The target was an antitoxin VbhA domain-containing protein from Mycobacteriales.

Target sequence: MPGFVVEFNRRTRERRVREFDDPGDAMRMRLQLESERVDGDIEIAALTSKSLETLQRTHSRYFTGKELTAI

Starting antibody Fv, numbered sequentially along each chain: VH: QVQLVQSGAEVKKPGASVKVSCKASGYNIAFSETNWMRQAPGQGLEWMGWIFAKLGLTKYADKFQGRVTFTLDTSISTAYMELSRLRSDDTAVYYCARYHYATRYFVYWGQGTLVTVSS VL: DVVMTQSPLSLPVTLGQPASISCRSSQSLLKSSGYTYLHWYLQKPGQSPQLLIYEVSNRASGVPDRFSGSGSGTDFTLKISRVEAEDVGVYYCMQASVSPITFGQGTKLEIK

The two are predicted to dock like this:
Amino acid sequence: MPGFVVEFNRRTRERRVREFDDPGDAMRMRLQLESERVDGDIEIAALTSKSLETLQRTHSRYFTGKELTAI
Amino acid sequence: QVQLVQSGAEVKKPGASVKVSCKASGYNIAFSETNWMRQAPGQGLEWMGWIFAKLGLTKYADKFQGRVTFTLDTSISTAYMELSRLRSDDTAVYYCARYHYATRYFVYWGQGTLVTVSS
Amino acid sequence: DVVMTQSPLSLPVTLGQPASISCRSSQSLLKSSGYTYLHWYLQKPGQSPQLLIYEVSNRASGVPDRFSGSGSGTDFTLKISRVEAEDVGVYYCMQASVSPITFGQGTKLEIK
Repeated sequence: MPGFVVEFNRRTRERRVREFDDPGDAMRMRLQLESERVDGDIEIAALTSKSLETLQRTHSRYFTGKELTAI
Repeated sequence: QVQLVQSGAEVKKPGASVKVSCKASGYNIAFSETNWMRQAPGQGLEWMGWIFAKLGLTKYADKFQGRVTFTLDTSISTAYMELSRLRSDDTAVYYCARYHYATRYFVYWGQGTLVTVSS
Repeated sequence: DVVMTQSPLSLPVTLGQPASISCRSSQSLLKSSGYTYLHWYLQKPGQSPQLLIYEVSNRASGVPDRFSGSGSGTDFTLKISRVEAEDVGVYYCMQASVSPITFGQGTKLEIK
């Protein structure tokens, strides 16, 4: 089952979503991002889901705004 | 600023072991994935595996399983790669690099460590 | 493991002329999220690899606009519109869409 990391800005509702074949990679990305985070509006979640489509249905709050593409 | 500085060149005999160090600055090495690659003379890059120290996790490429060990000392921000039972075809430049999970690329590389294995 | 196949492996080019390097993967690198983690590195003589292009077509910081990347799925191309002397080195494609990370064999670019 894939892992996903969602970076979500609570103020703007913008997000970045990254998919990993191994949910362990998603957990490690979450830890790395949390160690670097300075903006209190940024929520970071590591989730498992069958697909991005399923995640969009079960966690729709993260998908009301724009996907940010560049780092 | 992010920087990775590796230990100096080594000359070893077949059957020996080598331990290469990679000192990180500008970030918390425990919360990052440190990858190791090597490059034999005139050859391409070969991925060896990684260490993620916060969770005590390592991954080794199948080719090196049983001969390579990654360790990390967070107190001095230093990762180590030890390769045992050296053979002449282990002669290569060995690199450490920091993995960027979001884009999945390596921007920050150590300068490389030449390990020469000869009788 | 995903096999990355570059062609050509040796690329002699006349200064000022275009160059093109192909990279092909043994399976699709497209993720359901729309991302494709295909990157290009340049390794100049005596140096560590440097990131040139990330995610198929994005130039890394400081990379001249004469470098461009394109492709999708399994088929990717790096182009140099006008080769300069400083472009000499070995070019590697790398995929990180499927674990483990794998590199192409490298393409050695030389001025003839």

All structures and outcomes here were computed, and none was checked by experiment.

## Trial 1: heavy 52 and 101

Against the target, the variant with heavy Phe52 to Met and heavy Tyr101 to Asp was predicted to perform far worse than the starting design, which remained the incumbent. Both rings had rested on a target helix: Phe52 on Arg28 and Leu31, and Tyr101 on Arg28, Met29 and Gln32, with a hydrogen bond to Arg28. The variant could not be placed reliably. Burying a charge near target Met29 may have been costly, but neither mutation was isolated.

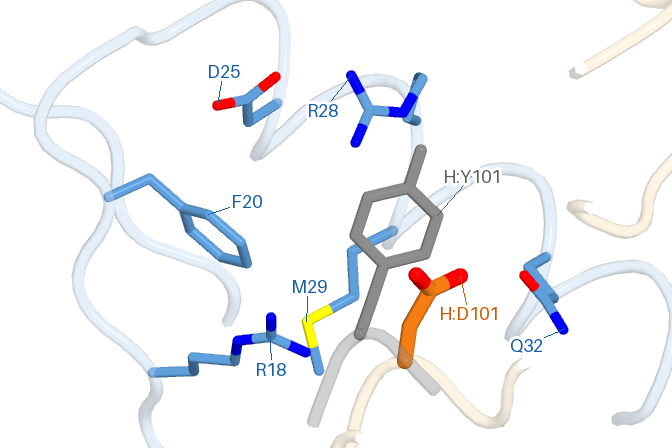
Heavy Tyr101 to Asp near target Arg28, Met29 and Gln32, with the old side chain gray, the new one orange and target residues blue. Throughout, dashed lines are the polar contacts of just the one model drawn; the text counts only contacts that most of the models share.

## Trial 2: light 31 and 35

With light Lys31 to His and light Tyr35 to Glu, predicted binding was stronger than the incumbent's, and both were carried forward. His31 replaced a salt bridge to target Asp21 with a hydrogen bond and packing, while light Ser33 settled against target Glu19. Glu35 gave up the tyrosine's hydrogen bonds to target Arg18 and Glu67. A closer fit around Asp21 may have outweighed those losses.

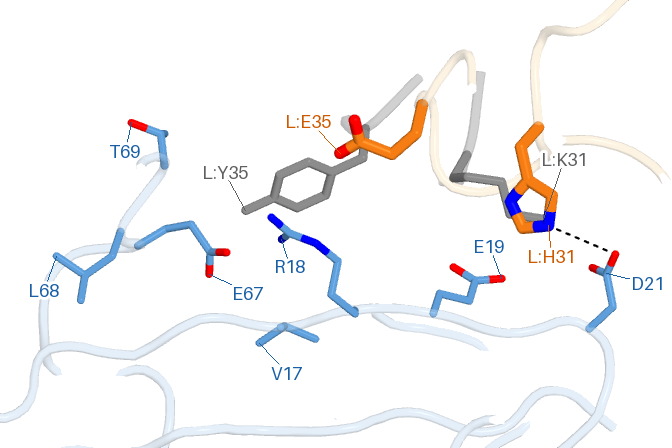
Light Lys31 to His and Tyr35 to Glu near target Arg18, Asp21 and Glu67.

## Trial 3: heavy 52 and 98

Heavy Phe52 to Glu with heavy Arg98 to His appeared highly detrimental to modelled binding. No dependable binding mode emerged. The pair removed both the ring lying on target Arg28 and Leu31 and the salt bridge to target Glu36, and either loss could have mattered.

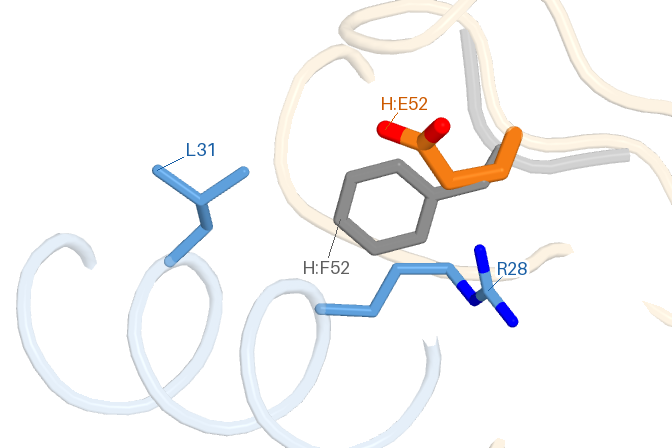
Heavy Phe52 to Glu beside target Arg28 and Leu31.

## Trial 4: heavy 31 and 99

With heavy Phe31 to Ser and heavy Tyr99 to Pro included, the binder was expected to fall far short of the incumbent. Its position on the target became uncertain. Phe31 had covered target Leu31 and Ser35, whereas Tyr99 had only grazed target Gln32. Serine offered less nonpolar surface, and proline may have distorted the loop.

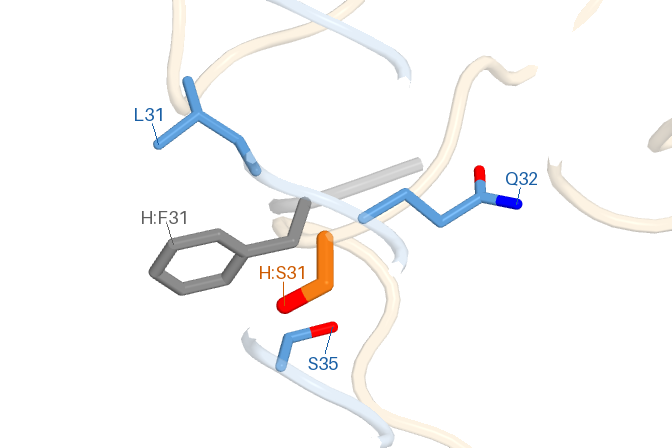
Heavy Phe31 to Ser, overlaid on the earlier design's pose, near target Leu31, Gln32 and Ser35.

## Trial 5: heavy 101

When heavy Tyr101 to Leu was applied, predicted binding strengthened, and this variant became the incumbent. Leucine kept the packing against target Arg28, Met29 and Gln32, and both it and heavy Tyr99 gained backbone hydrogen bonds to Gln32. Heavy Glu33 exchanged an unfavorable approach to target Asp25 for a salt bridge with target Arg28. The smaller side chain probably let the loops seat better.

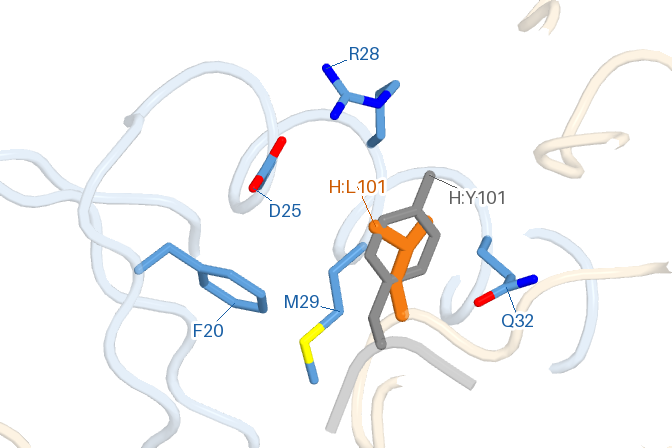
Heavy Tyr101 to Leu among target Phe20, Arg28, Met29 and Gln32.

## Trial 6: heavy 104

The heavy Arg104 to Tyr variant performed far worse than the incumbent in the predictions. Tyrosine still leaned on target Phe20 but lost arginine's hydrogen bond to the backbone of target Glu19. The backbone bonds to target Gln32 also disappeared, suggesting that packing alone could not anchor this loop.

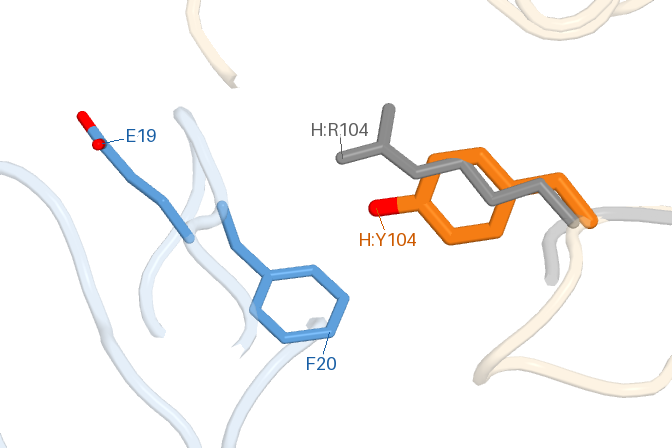
Heavy Arg104 to Tyr beside target Glu19 and Phe20.

## Trial 7: heavy 52

For heavy Phe52 to Ile, computed binding was far weaker than the incumbent's. No trustworthy complex was available to inspect. Isoleucine is also hydrophobic, so its branched shape was perhaps a poor substitute for a flat ring against target Arg28 and Leu31.

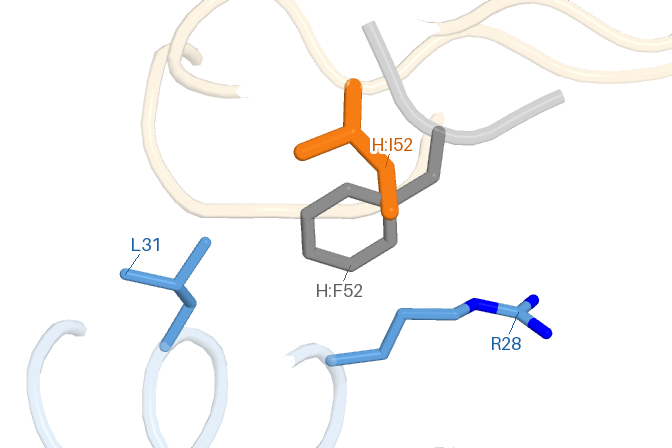
Heavy Phe52 to Ile beside target Arg28 and Leu31.

## Trial 8: heavy 99 and 102

Heavy Tyr99 to His with heavy Ala102 to Trp appeared very damaging to predicted binding. Tryptophan spread beyond alanine's partners, target Arg18 and Met29, onto target Val5, Arg16, Val17 and Leu33. However, heavy residues 99 and 101 lost their backbone hydrogen bonds to target Gln32. The broader contact may have come at the expense of the loop's seating.

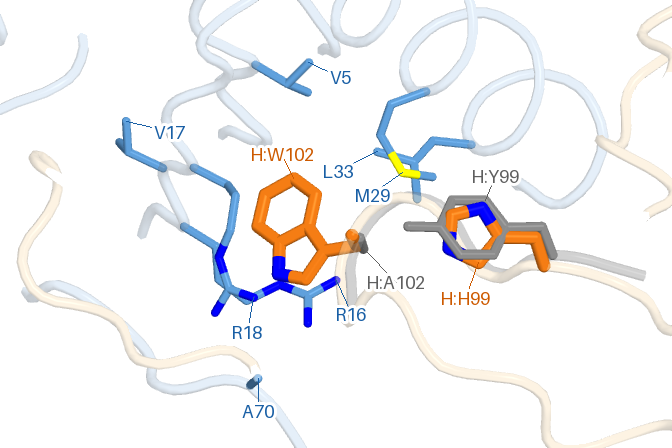
Heavy Tyr99 to His and Ala102 to Trp with target Val5, Arg18, Met29 and Leu33.

## Trial 9: heavy 101 and light 32

Carrying heavy Leu101 to Ala and light Ser32 to Gly, the binder was expected to track the incumbent closely, and neither mutation was kept. Ala101 retained contact with target Met29 and the backbone bond to target Gln32, while Gly32 lost the hydrogen bond to target Glu19. Bulk at heavy 101 therefore seemed dispensable here.

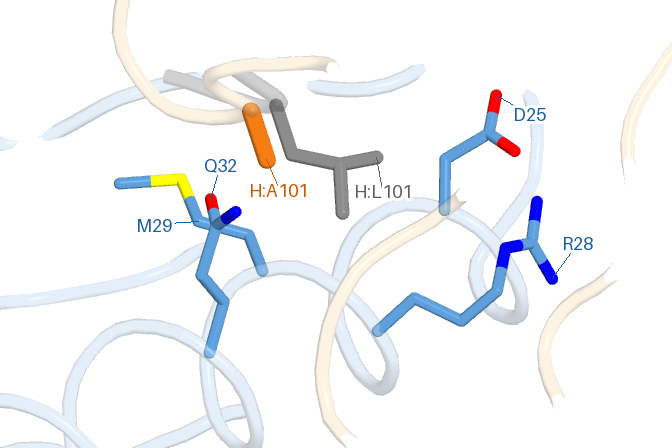
Heavy Leu101 to Ala near target Arg28, Met29 and Gln32.

## Trial 10: heavy 52 and light 31

When heavy Phe52 to Asn and light His31 to Phe were applied, modelled binding stayed about the same, so the incumbent stood. Asn52 only brushed the helix, while light Phe31 lay against target Glu19, Phe20 and Asp21. The binder shifted, losing heavy Arg98's salt bridge to target Glu36. New packing may have compensated, and the ring at heavy 52 was evidently not required in every context.

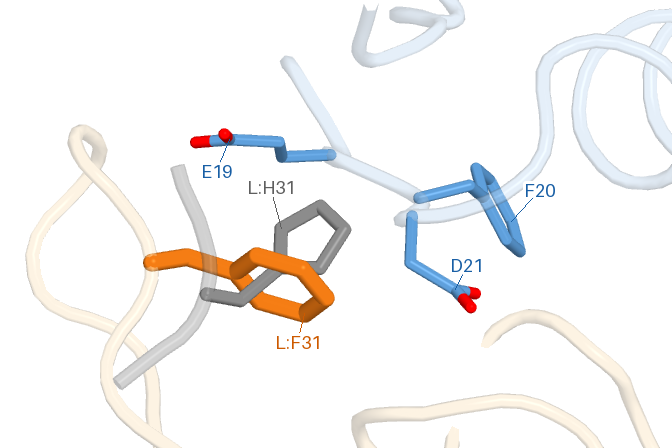
Light His31 to Phe near target Glu19, Phe20 and Asp21, with the old binder overlaid on the new pose.

## Trial 11: heavy 102

Against the target, heavy Ala102 to Val was predicted to perform far worse than the incumbent. Valine touched target Arg18, Met29 and Leu33 but lost the backbone hydrogen bond to Arg18, and heavy Arg104 let go of target Glu19 and Phe20. Branching next to the backbone probably pushed the loop off this target strand.

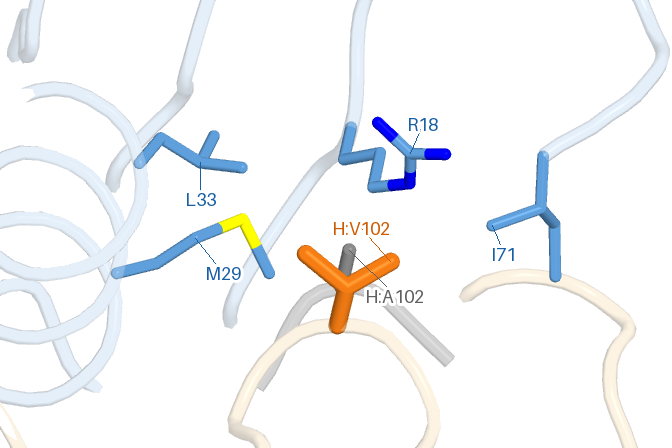
Heavy Ala102 to Val among target Arg18, Met29 and Leu33.

## Trial 12: heavy 30 and 101

With heavy Ala30 to Thr and heavy Leu101 to Tyr, computed binding was weaker than the incumbent's. Heavy 30 made no lasting contact in either form. The salt bridge from heavy Glu33 to target Arg28 and the backbone bond from heavy Tyr99 to target Gln32 vanished. This mirrored trial 5, pointing to the tyrosine as the likely cause.

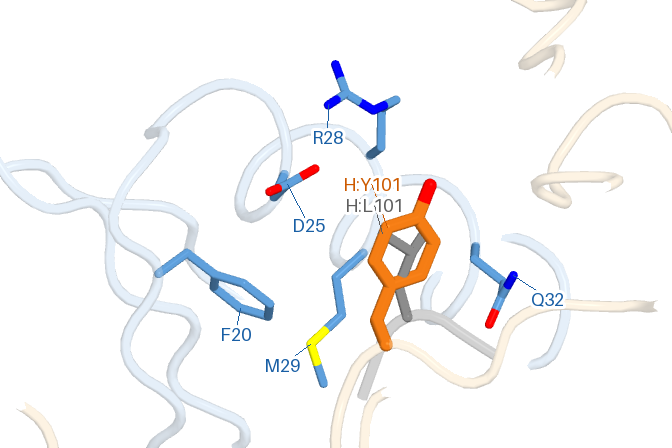
Heavy Leu101 to Tyr among target Phe20, Arg28, Met29 and Gln32.

## Trial 13: heavy 55

Heavy Leu55 to Phe appeared detrimental to predicted binding. Both side chains sat against target Met27 and Leu31, and light Glu35 even gained a salt bridge to target Arg16, so the contacts did not explain the result.

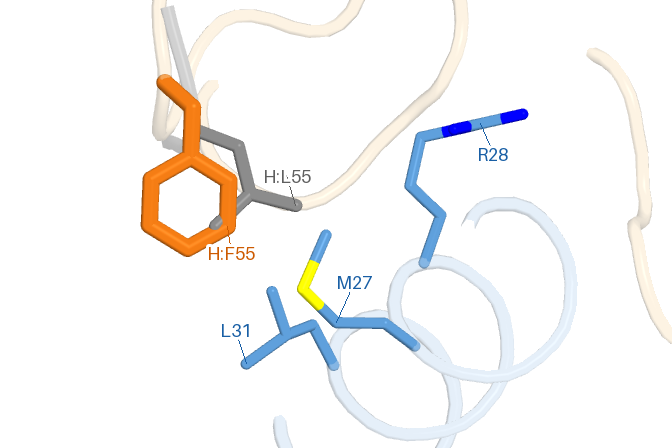
Heavy Leu55 to Phe beside target Met27, Arg28 and Leu31.

## Trial 14: heavy 31 and 102

With heavy Phe31 to Ser and heavy Ala102 to Trp included, the binder was expected to underperform the incumbent. Serine scarcely reached target Leu31 and Ser35. Tryptophan again made broad contact, and the backbone bonds to target Gln32 again disappeared, along with heavy Arg104's bond to target Glu19. Crowding at heavy 102 was plausible, although tryptophan was never tested there alone.

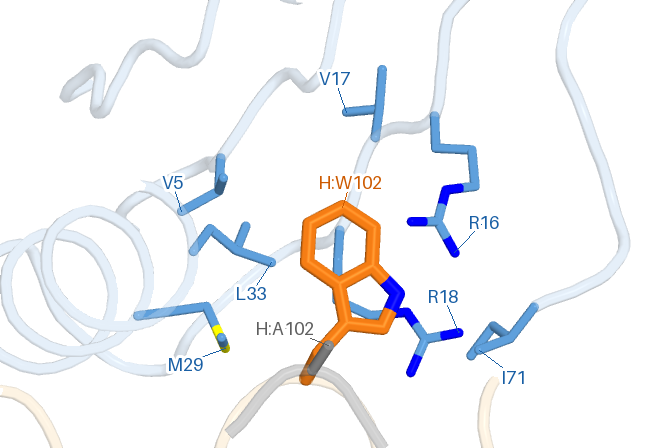
Heavy Ala102 to Trp among target Val5, Arg18, Met29 and Leu33.

## Trial 15: heavy 33 and light 33

When heavy Glu33 to Tyr and light Ser33 to Lys were applied, predicted binding weakened sharply. Tyrosine traded the salt bridge with target Arg28 for packing and hydrogen bonds to that residue, plus a bond to target Asp25. Lysine left target Glu19 for Val17 and Glu67, and light His31 lost hold of target Asp21. The new polar contacts apparently did not repay the old ones.

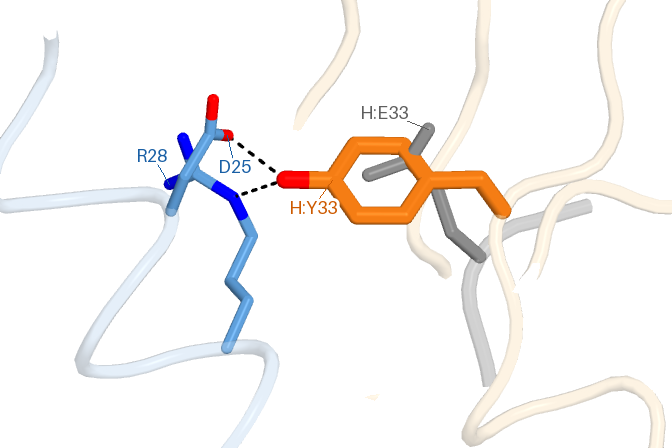
Heavy Glu33 to Tyr beside target Asp25 and Arg28.

## Trial 16: light 32

The light Ser32 to Tyr variant performed worse than the incumbent in the predictions. Serine's hydrogen bond to target Glu19 gave way to one with target Asp21, and the ring lay across both acids. A large ring may have hindered their hydration, which neither serine nor the glycine of trial 9 would have done as much.

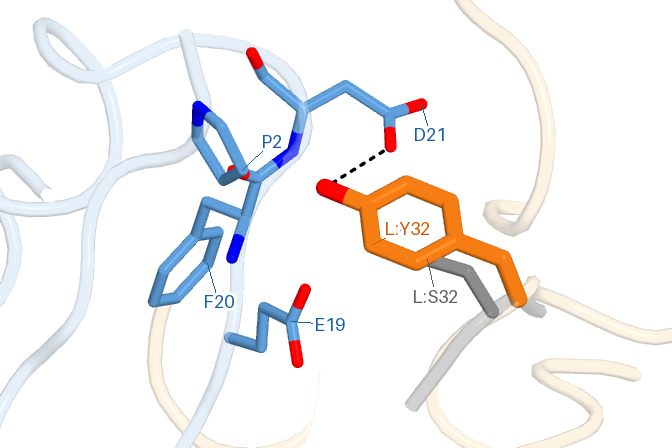
Light Ser32 to Tyr near target Glu19, Phe20 and Asp21.

## Trial 17: heavy 100 and light 35

For heavy His100 to Trp with light Glu35 to Leu, predicted binding was stronger than the incumbent's, and both were kept. Histidine had only skimmed target Gln32, whereas tryptophan covered target Gln32, Leu33 and Glu36. Leucine rested against target Arg18, where glutamate had found no steady partner. Both added packing without disturbing the backbone bonds, so either could have contributed.

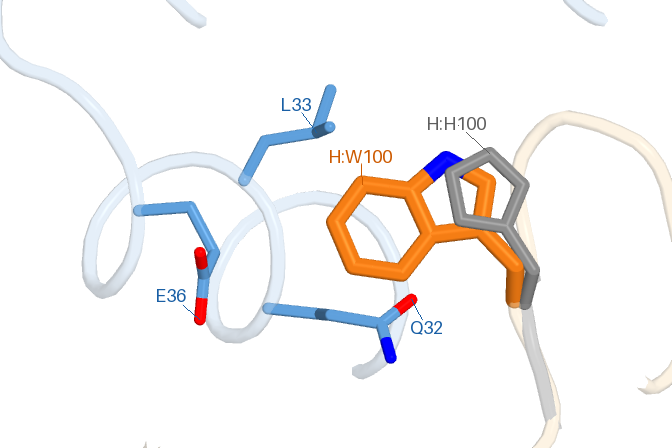
Heavy His100 to Trp beside target Gln32, Leu33 and Glu36.

## The best design and what the target favored

The trial 17 variant was the best overall, with predicted binding far better than the start's. It carried heavy His100 to Trp, heavy Tyr101 to Leu, light Lys31 to His and light Tyr35 to Leu (by way of Glu).

Final sequence: VH: QVQLVQSGAEVKKPGASVKVSCKASGYNIAFSETNWMRQAPGQGLEWMGWIFAKLGLTKYADKFQGRVTFTLDTSISTAYMELSRLRSDDTAVYYCARYWLATRYFVYWGQGTLVTVSS VL: DVVMTQSPLSLPVTLGQPASISCRSSQSLLHSSGLTYLHWYLQKPGQSPQLLIYEVSNRASGVPDRFSGSGSGTDFTLKISRVEAEDVGVYYCMQASVSPITFGQGTKLEIK

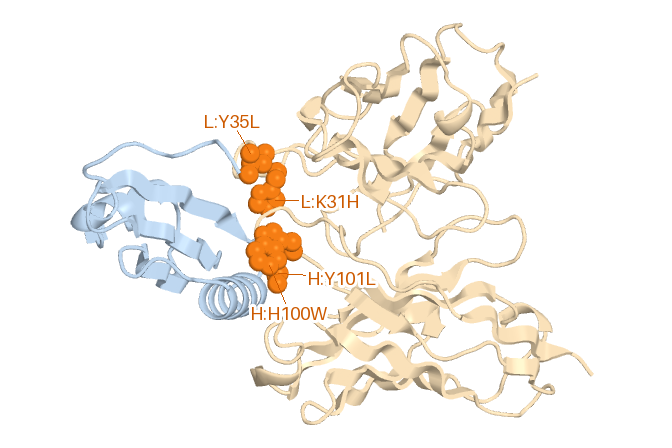
The final complex, with the target pale blue, the binder pale orange and side chains that differ from the start as orange spheres.

On the target helix, the predictions favored nonpolar packing flanked by complementary charges. Heavy Phe31, Trp50, Phe52 and Leu55 covered the patch around target Arg28 and Leu31, and heavy Trp100 extended the contact to target Leu33. Heavy Glu33 paired with target Arg28, and heavy Arg98 with target Glu36.

They also favored a closely seated third heavy loop, with backbone hydrogen bonds to target Gln32, Arg18 and Glu19. That meant a modest aliphatic side chain at heavy 101, alanine at 102 and arginine at 104. On the light chain, the preferred combination was His31 and small polar residues at 32 and 33 facing target Glu19 and Asp21, with Leu35 against target Arg18.

The predictions argued most directly against Ile at heavy 52, Phe at heavy 55, Val at heavy 102, and Tyr at heavy 101, heavy 104 or light 32. Extra bulk consistently fared poorly when the heavy loop's backbone hydrogen bonds were lost with it.